Student: The target is a MarR-type helix-turn-helix protein, with this sequence: MRKRPLANLLYHIGKLENLLINQRLASINLRMTHAHVLRYIQKHPGCIQKEVADYLFYQPASFTNVVKLLEKRKMIERRSDPNNGLKKQLFLLPAGVEVLRQVNDAFEEVNQLVGTVDPDTLAKLEKISINLEKQI

The starting design is a 79-residue minibinder: MKESALEAFERIISLNKELIEELKADGGVSEEALRDEVKDSLSQVRDFYLLYSRNNPEKRPELESAFREFKREVERILS

This is the structural model for those sequences.
């Protein structure tokens, strides 16, 4: 039997998840990158732009585009730190909170399509993820 | 009413055209940032063209026409 290497399978699954989520996000006029930024700010209100960009591995120009779009659509706001005007803190606005419900629904729908595996298999996948991250 | 593959693809196109247009209208945007957005937009639309064409071969001529029109629209936006 001719089976794919595990790395190829995981890469293919990742591509499919990306397409499925983006397909759903298009209904609310977002791409995956916008959704990731919104979700990060939800978990870390008042984070600075550098923290989000570093966490998501975004290039500075691409991240600036995402932040500007979300701000223009009134989904987030940038507040200057009174003690350091060069560091802009990011907060969700009501429109961003509302959009996030739909964003989270899109991710959850795809999560349900992927399904679950036994805890031992999940632990092995998590270990692979940790080991790969160390090689960056 | 159930959405057709072409309607779904046109929504992907509309999103990406809007992203480019919103960025271009922003007077503070660098040429590098605009080119990055165009590259990302073309990549996403191409990925969905391939997906929808594979899953809906009877719709391929219409999907291809929409993709070609998107590329022409992007060129107009950048000119």
């Amino acid at each position: 039997m001719r089976k794919r290497p595990l790395a190829n399978l995981l890469y293919h699954i990742g591509k499919l998840e990306n397409l499925l989520i983006n397909q759903r996000l298009a209904s609310i006029n977002l791409r995956m990158t916008h959704a990731h930024v919104l979700r990060y700010i939800q978990k870390h209100p008042g984070c600075i732009q550098k923290e989000v960009a570093d966490y998501l591995f975004y290039q500075p120009a691409s991240f600036t585009n995402v932040v500007k779009l979300l701000e223009k659509r009134k989904m987030i706001e940038r507040r200057s730190d009174p003690n350091n005007g060069l560091k802009k803190q990011l907060f969700l606005l009501p429109a961003g909170v509302e959009v996030l419900r739909q964003v989270n629904d899109a991710f959850e729908e795809v999560n349900q399509l992927v399904g679950t595996v036994d805890p031992d298999t999940l632990a092995k996948l998590e270990k692979i993820s940790i080991n790969l991250e160390k090689q960056i | 009413m159930k959405e057709s593959a072409l309607e779904a693809f046109e929504r992907i196109i509309s999103l990406n055209k809007e992203l480019i247009e919103e960025l271009k209208a922003d007077g503070g945007v660098s040429e590098e940032a605009l080119r990055d957005e165009v590259k990302d937009s073309l990549s996403q639309v191409r990925d969905f063209y391939l997906l929808y064409s594979r899953n809906n071969p009877e719709k391929r001529p219409e999907l291809e026409s929409a993709f070609r029109e998107f590329k022409r629209e992007v060129e107009r936006i950048l000119s």

Where do they meet?

Tutor: The site is mostly helical. Binder helix 1 runs from target A26, past the loop holding N29, L30 and R31, to L69 and R73. Binder helix 2 faces target L19, N22, Q23, R31 and N65. All structures and binding changes here are computed predictions, not laboratory measurements.

Student: Each candidate builds on the best design so far, the incumbent. What does L15S/L19I do to the start?

Tutor: Predicted affinity increases greatly, making this the incumbent. On helix 1, the small serine keeps target A26 but gives up N29 and L30, while isoleucine keeps target L69 but leaves R31 and H34. Binder L23 and V29 gain packing against target L69 and K68, respectively. The binder may settle differently, but neither edit can be credited alone.

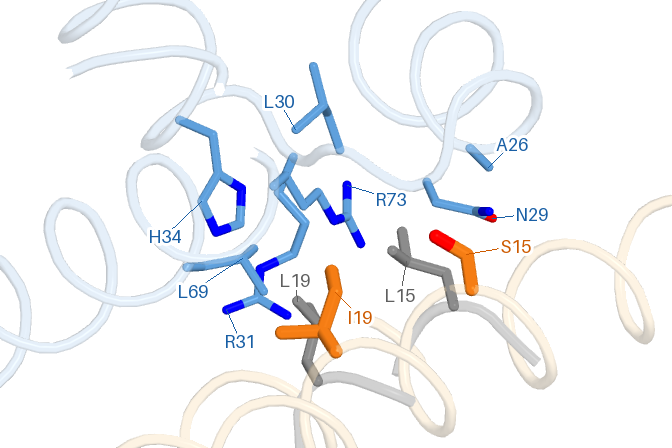
Binder edits L15S/L19I, with old side chains in gray, new ones in orange, and target residues including A26, N29, R31 and L69 in blue. Dashes in these pictures mark polar contacts in a single prediction; only those that persist from model to model count as bonds in the text.

Student: What about A25D/G27S/F48Y?

Tutor: That gives a large predicted loss. The two loop positions make little or no contact either way. On helix 2, tyrosine adds hydrogen bonds to the backbone of target L19 and Q23, but binder positions 48 and 44 both stop packing against target N22. Accommodating the hydroxyl may cost more than those bonds return, though the loop edits could also matter.

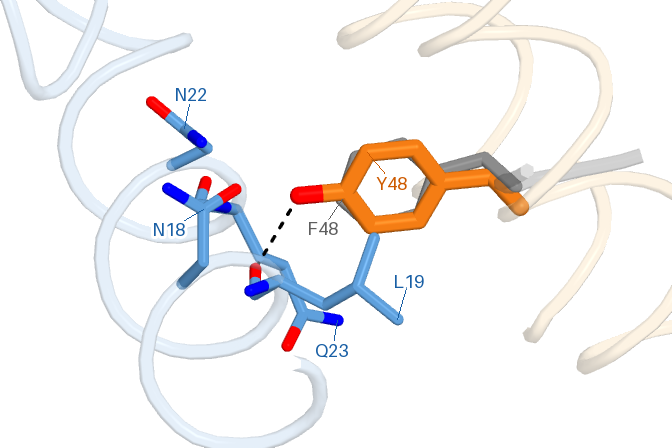
Binder edit F48Y beside target L19, N22 and Q23.

Student: And S15H/E22Y?

Tutor: Predicted affinity decreases sharply. In the incumbent, S15 rests against target A26, and E22 touches target L69 and K72 and forms a salt bridge with R73. The edits add bulk and remove that negative charge, but the candidate cannot be placed reliably, so there are no new contacts to interpret.

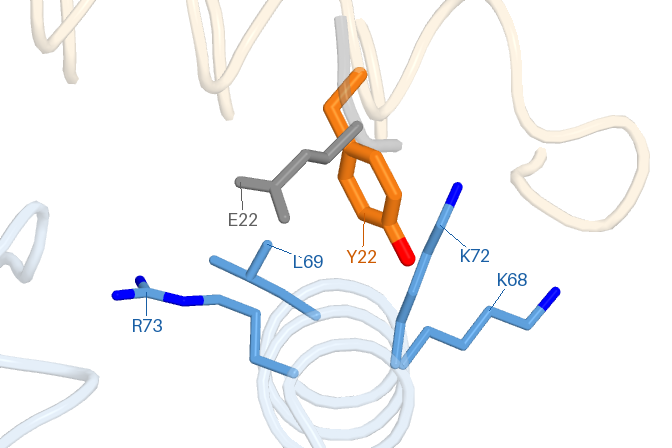
Binder edit E22Y with target L69, K72 and R73.

Student: How does E18Y/Q44L fare?

Tutor: It brings a predicted gain, and both edits carry forward. Tyrosine gives up glutamate's hydrogen bond to target N29 but still lies against it. Leucine touches target N22 and R31 as glutamine does, perhaps covering their carbon atoms without burying a polar amide. Nearby, binder S15 gains a hydrogen bond to target N29, and binder I19 reaches target N29 and L30. Either edit could be responsible.

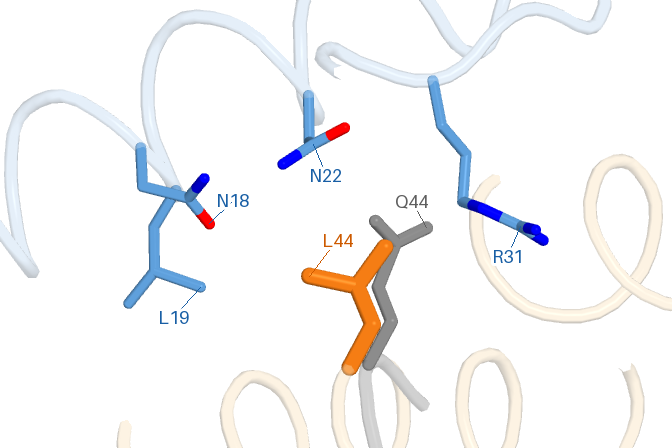
Binder edit Q44L near target N22 and R31.

Student: What happens with A8R/L23V?

Tutor: Predicted affinity decreases. Arginine only grazes target Q23, from a position where alanine makes no lasting contact. Binder L23 spans target N65 and L69, whereas the shorter valine hardly reaches L69, so lost packing is a plausible cause.

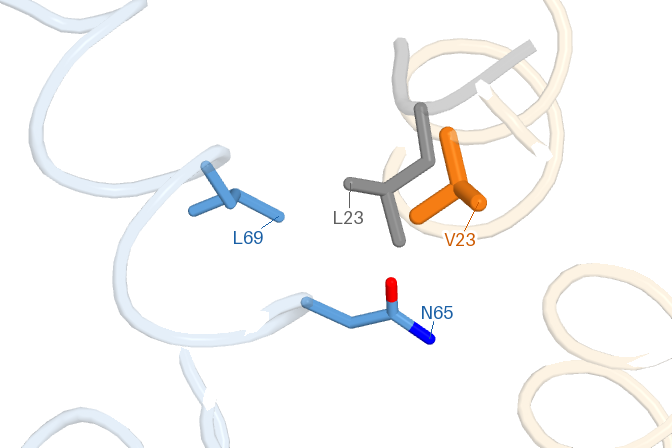
Binder edit L23V with target N65 and L69.

Student: And the pairing A8R/A33G?

Tutor: Predicted affinity is essentially unchanged, so the incumbent stays. Binder R8 again skims target Q23. Glycine keeps alanine's hydrogen bond to target N65, which runs through the backbone, and binder D26 gains a salt bridge to target K72. Since A8R is tolerated here, L23V looks the likelier source of the previous loss.

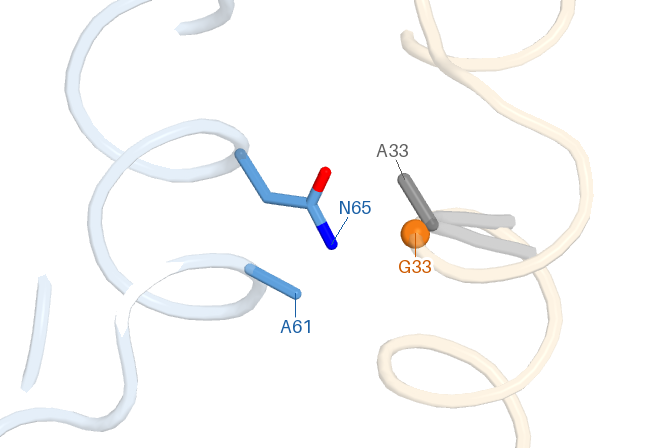
Binder edit A33G beside target A61 and N65.

Student: What does E22D/E37R do?

Tutor: The predicted loss is large. Aspartate forms salt bridges with target K72 and R73 but, being one carbon shorter, loses glutamate's packing against L69 and R73. At binder position 37, a salt bridge with target R31 becomes two neighboring positive charges. Repulsion probably contributes, even though binder D40 now pairs with that arginine.

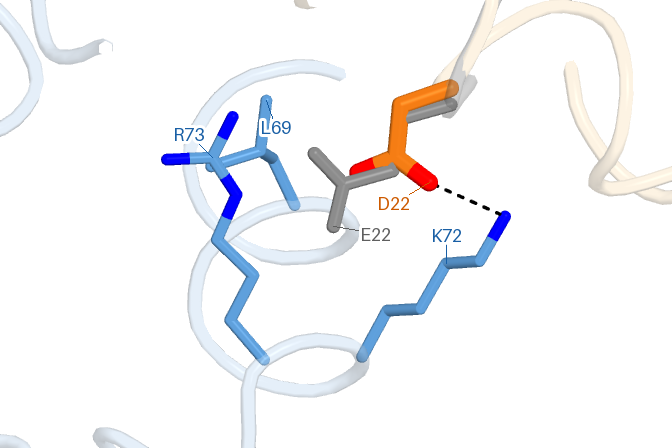
Binder edit E22D among target L69, K72 and R73.

Student: How about R11K/L23K?

Tutor: Predicted affinity decreases. Binder position 11 is marginal with either side chain. At 23, lysine merely brushes target N65, in place of leucine's packing against N65 and L69, and binder A33 loses its backbone hydrogen bond. As with valine, leucine's fit seems hard to replace.

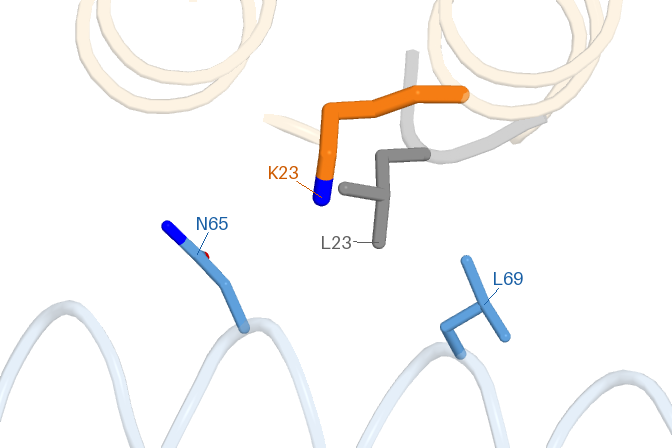
Binder edit L23K near target N65 and L69.

Student: What comes of R11M/D47G?

Tutor: A large predicted loss. Methionine, like arginine, only skims target A26 and S27. Glycine removes the salt bridge and packing between binder D47 and target K15, and its flexibility may weaken helix 2. Binder S15 also loses its hydrogen bond to target N29, so several causes are possible.

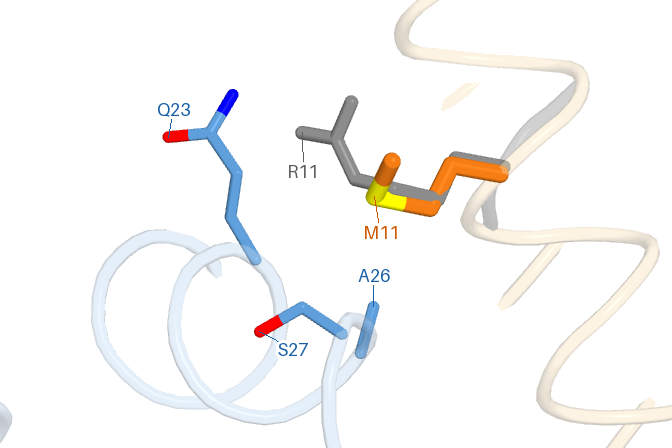
Binder edit R11M with target Q23, A26 and S27.

Student: And A33G/D36A/S41A?

Tutor: Predicted affinity increases, and this becomes the incumbent. All three edits trim helix 2. Binder G33 keeps the backbone bond to target N65, alanine at 36 touches target A61 as aspartate does, and alanine at 41 gives up serine's hydrogen bond to target R31. Binder D26 gains a salt bridge to target K72, while binder L23 leaves target L69. These contacts do not clearly explain the gain. A33G is part of an earlier neutral pair, which hints that shedding polar groups at 36 or 41 helps.

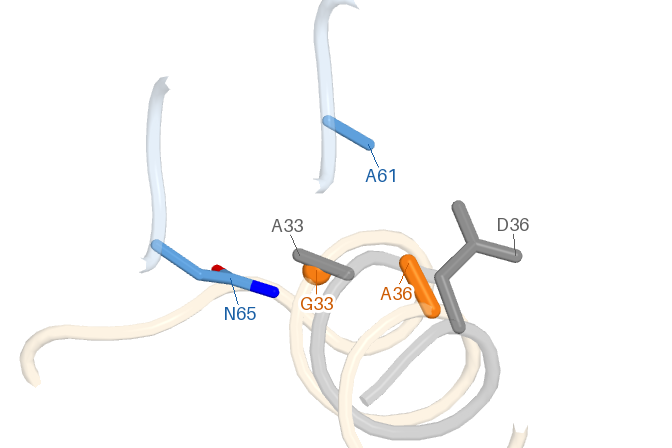
Binder edits A33G/D36A beside target A61 and N65.

Student: What is the effect of A36G/E37M?

Tutor: Predicted affinity decreases steeply. Glycine lacks the methyl group that meets target A61, and methionine exchanges the salt bridge with target R31 for packing against N65. The binder loop also loses its bonds to target K72. The new packing apparently cannot make up for all this.

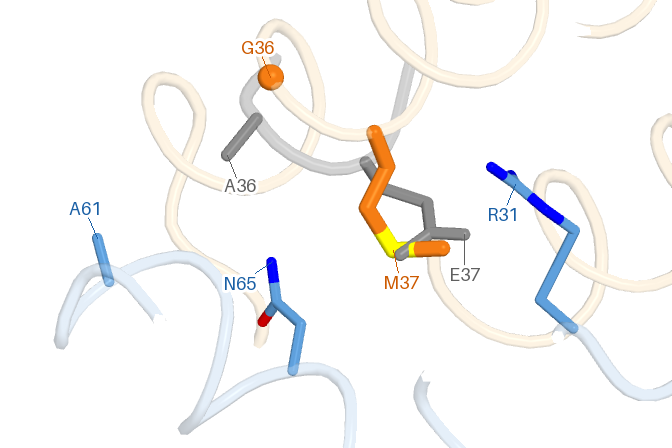
Binder edits A36G/E37M with target R31, A61 and N65.

Student: How does I19H/E22D compare with the incumbent?

Tutor: It shows a large predicted loss. Histidine retains isoleucine's contacts with target N29, L30, R31 and H34 and adds a hydrogen bond to R73. Aspartate gains a salt bridge to target K72 but stops packing against R73. Meanwhile, binder S15 loses both its hydrogen bonds, to target A26 and N29. Enclosing a polar ring or shortening the acid may outweigh the added bonds.

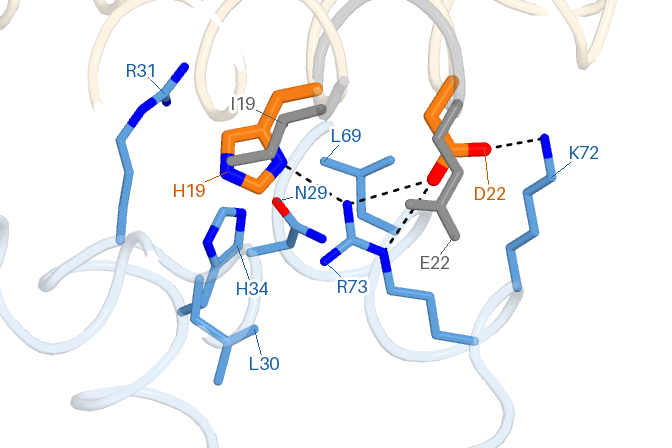
Binder edits I19H/E22D among target N29, L30, R31, H34, K72 and R73.

Student: What about Y18W/E37R/Y52W?

Tutor: Predicted affinity decreases greatly. Binder W18 keeps target N29 and reaches R73, while binder E22 loses its salt bridge there. Binder W52 replaces tyrosine's hydrogen bond to target Q23 with packing. Arginine at 37 again puts like charge beside target R31. Losing the salt bridges to both target arginines is a likely explanation.

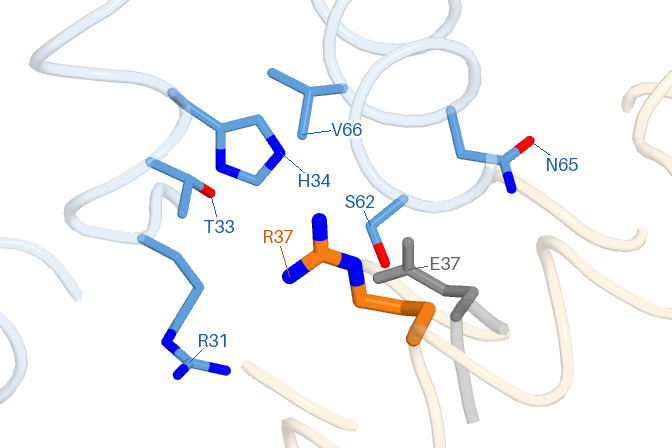
Binder edit E37R near target R31, H34, S62 and N65.

Student: And D40E/D47E?

Tutor: Predicted affinity holds about level, and neither edit is kept. Binder E40 preserves the hydrogen bond to target S62 and adds a salt bridge with R31. Binder E47 still pairs with target K15, though without aspartate's packing. These helix 2 positions seem to tolerate a longer acid.

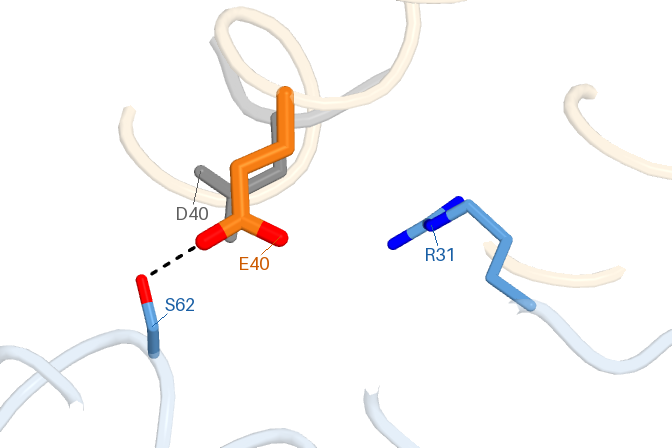
Binder edit D40E with target R31 and S62.

Student: Where does I19V/L44E lead?

Tutor: To a large predicted loss. The smaller valine touches target L69 instead of N29, L30, R31 and H34. Glutamate keeps leucine's packing partners and adds a hydrogen bond to target N22 and a salt bridge with R31. Those bonds may not repay the cost of stripping water from a charge, or the lost isoleucine packing may dominate.

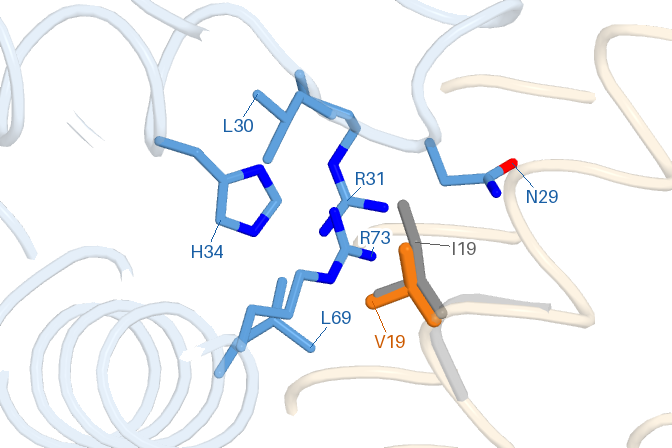
Binder edit I19V among target N29, L30, R31, H34 and L69.

Student: What does R11K/S15D/F48M do?

Tutor: Predicted affinity decreases sharply. Binder position 11 stays peripheral, and methionine meets the same target residues as phenylalanine. Aspartate lies against target A26 and N29 without serine's hydrogen bonds. That may matter, since a hydroxyl can donate to a backbone carbonyl and a carboxylate cannot.

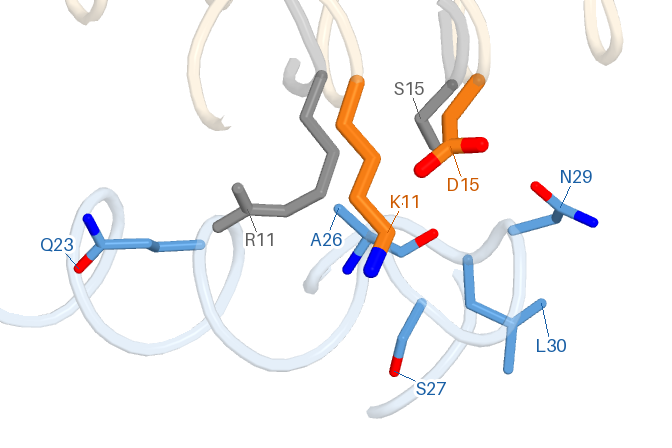
Binder edits R11K/S15D beside target A26, S27 and N29.

Student: How about I12T/E37R/F48M?

Tutor: Here too the predicted loss is large. Threonine loosens isoleucine's contact with target Q23, and methionine keeps target L19 and Q23 but loses N22. Arginine once more confronts target R31 where glutamate pairs with it. Every candidate containing E37R has a large predicted loss, which suggests repulsion, although that edit never appears alone.

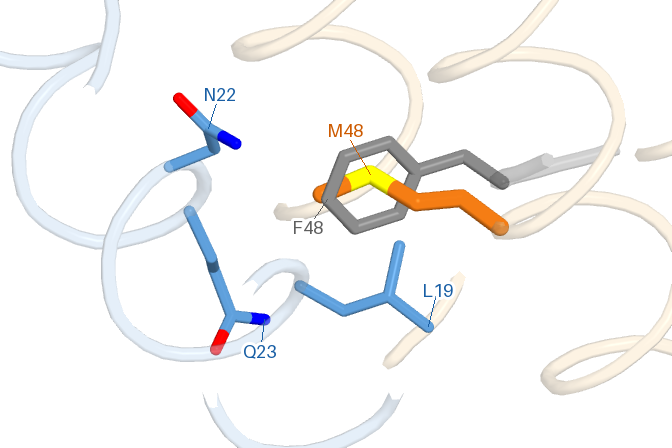
Binder edit F48M with target L19, N22 and Q23.

Student: And Y18E/I19L/G33S?

Tutor: Predicted affinity decreases. Glutamate swaps tyrosine's packing against target N29 for a hydrogen bond. Leucine keeps target R31 and H34 but trades N29 and L30 for L69. Serine adds a hydrogen bond to target N65, while the binder loop lets go of target K72. Two of these edits restore starting residues, and the result fits a preference for packing around target N29.

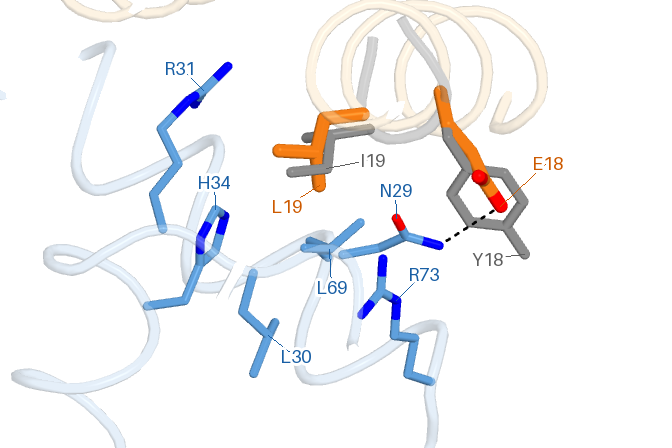
Binder edits Y18E/I19L near target N29, L30, R31, H34 and L69.

Student: Which design is best overall?

Tutor: The incumbent carrying L15S/E18Y/L19I/A33G/D36A/S41A/Q44L, a large predicted gain over the start, with a confidently modelled interface. Its sequence is: MKESALEAFERIISSNKYIIEELKADGGVSEEGLRAEVKDALSLVRDFYLLYSRNNPEKRPELESAFREFKREVERILS

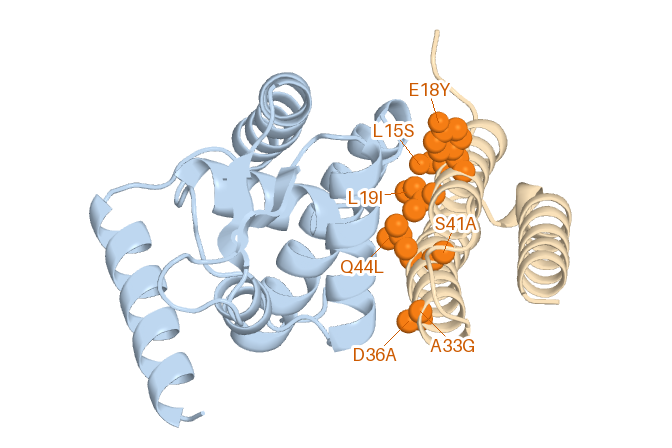
The whole final complex, with the target in pale blue, the binder in pale orange, and side chains that differ from the start as orange spheres.

Student: So what does this target want from a binder?

Tutor: The predictions favor acids facing its positive charges: binder E37 at target R31, E22 at target R73, D26 at target K72 and D47 at target K15. Glutamate's reach appears useful at binder position 22, while 40 and 47 accept either acid.

They also favor well-fitted hydrophobic side chains: binder I19 against the target's N29 to R31 loop and H34, Y18 on target N29, L23 by target N65, L44 over target N22 and R31, and F48 across target L19, N22 and Q23. Small binder residues complete the fit, with a hydrogen-bonding serine at 15, glycine or alanine at 33, and alanines at 36 and 41.

Because the edits come in groups, each preference is an inference. With that caution, the predictions argue against a positive charge at binder position 37, valine or lysine at 23, histidine or aspartate at 15, glycine at 36 or 47, and giving up snug packing merely to add a hydrogen bond or salt bridge.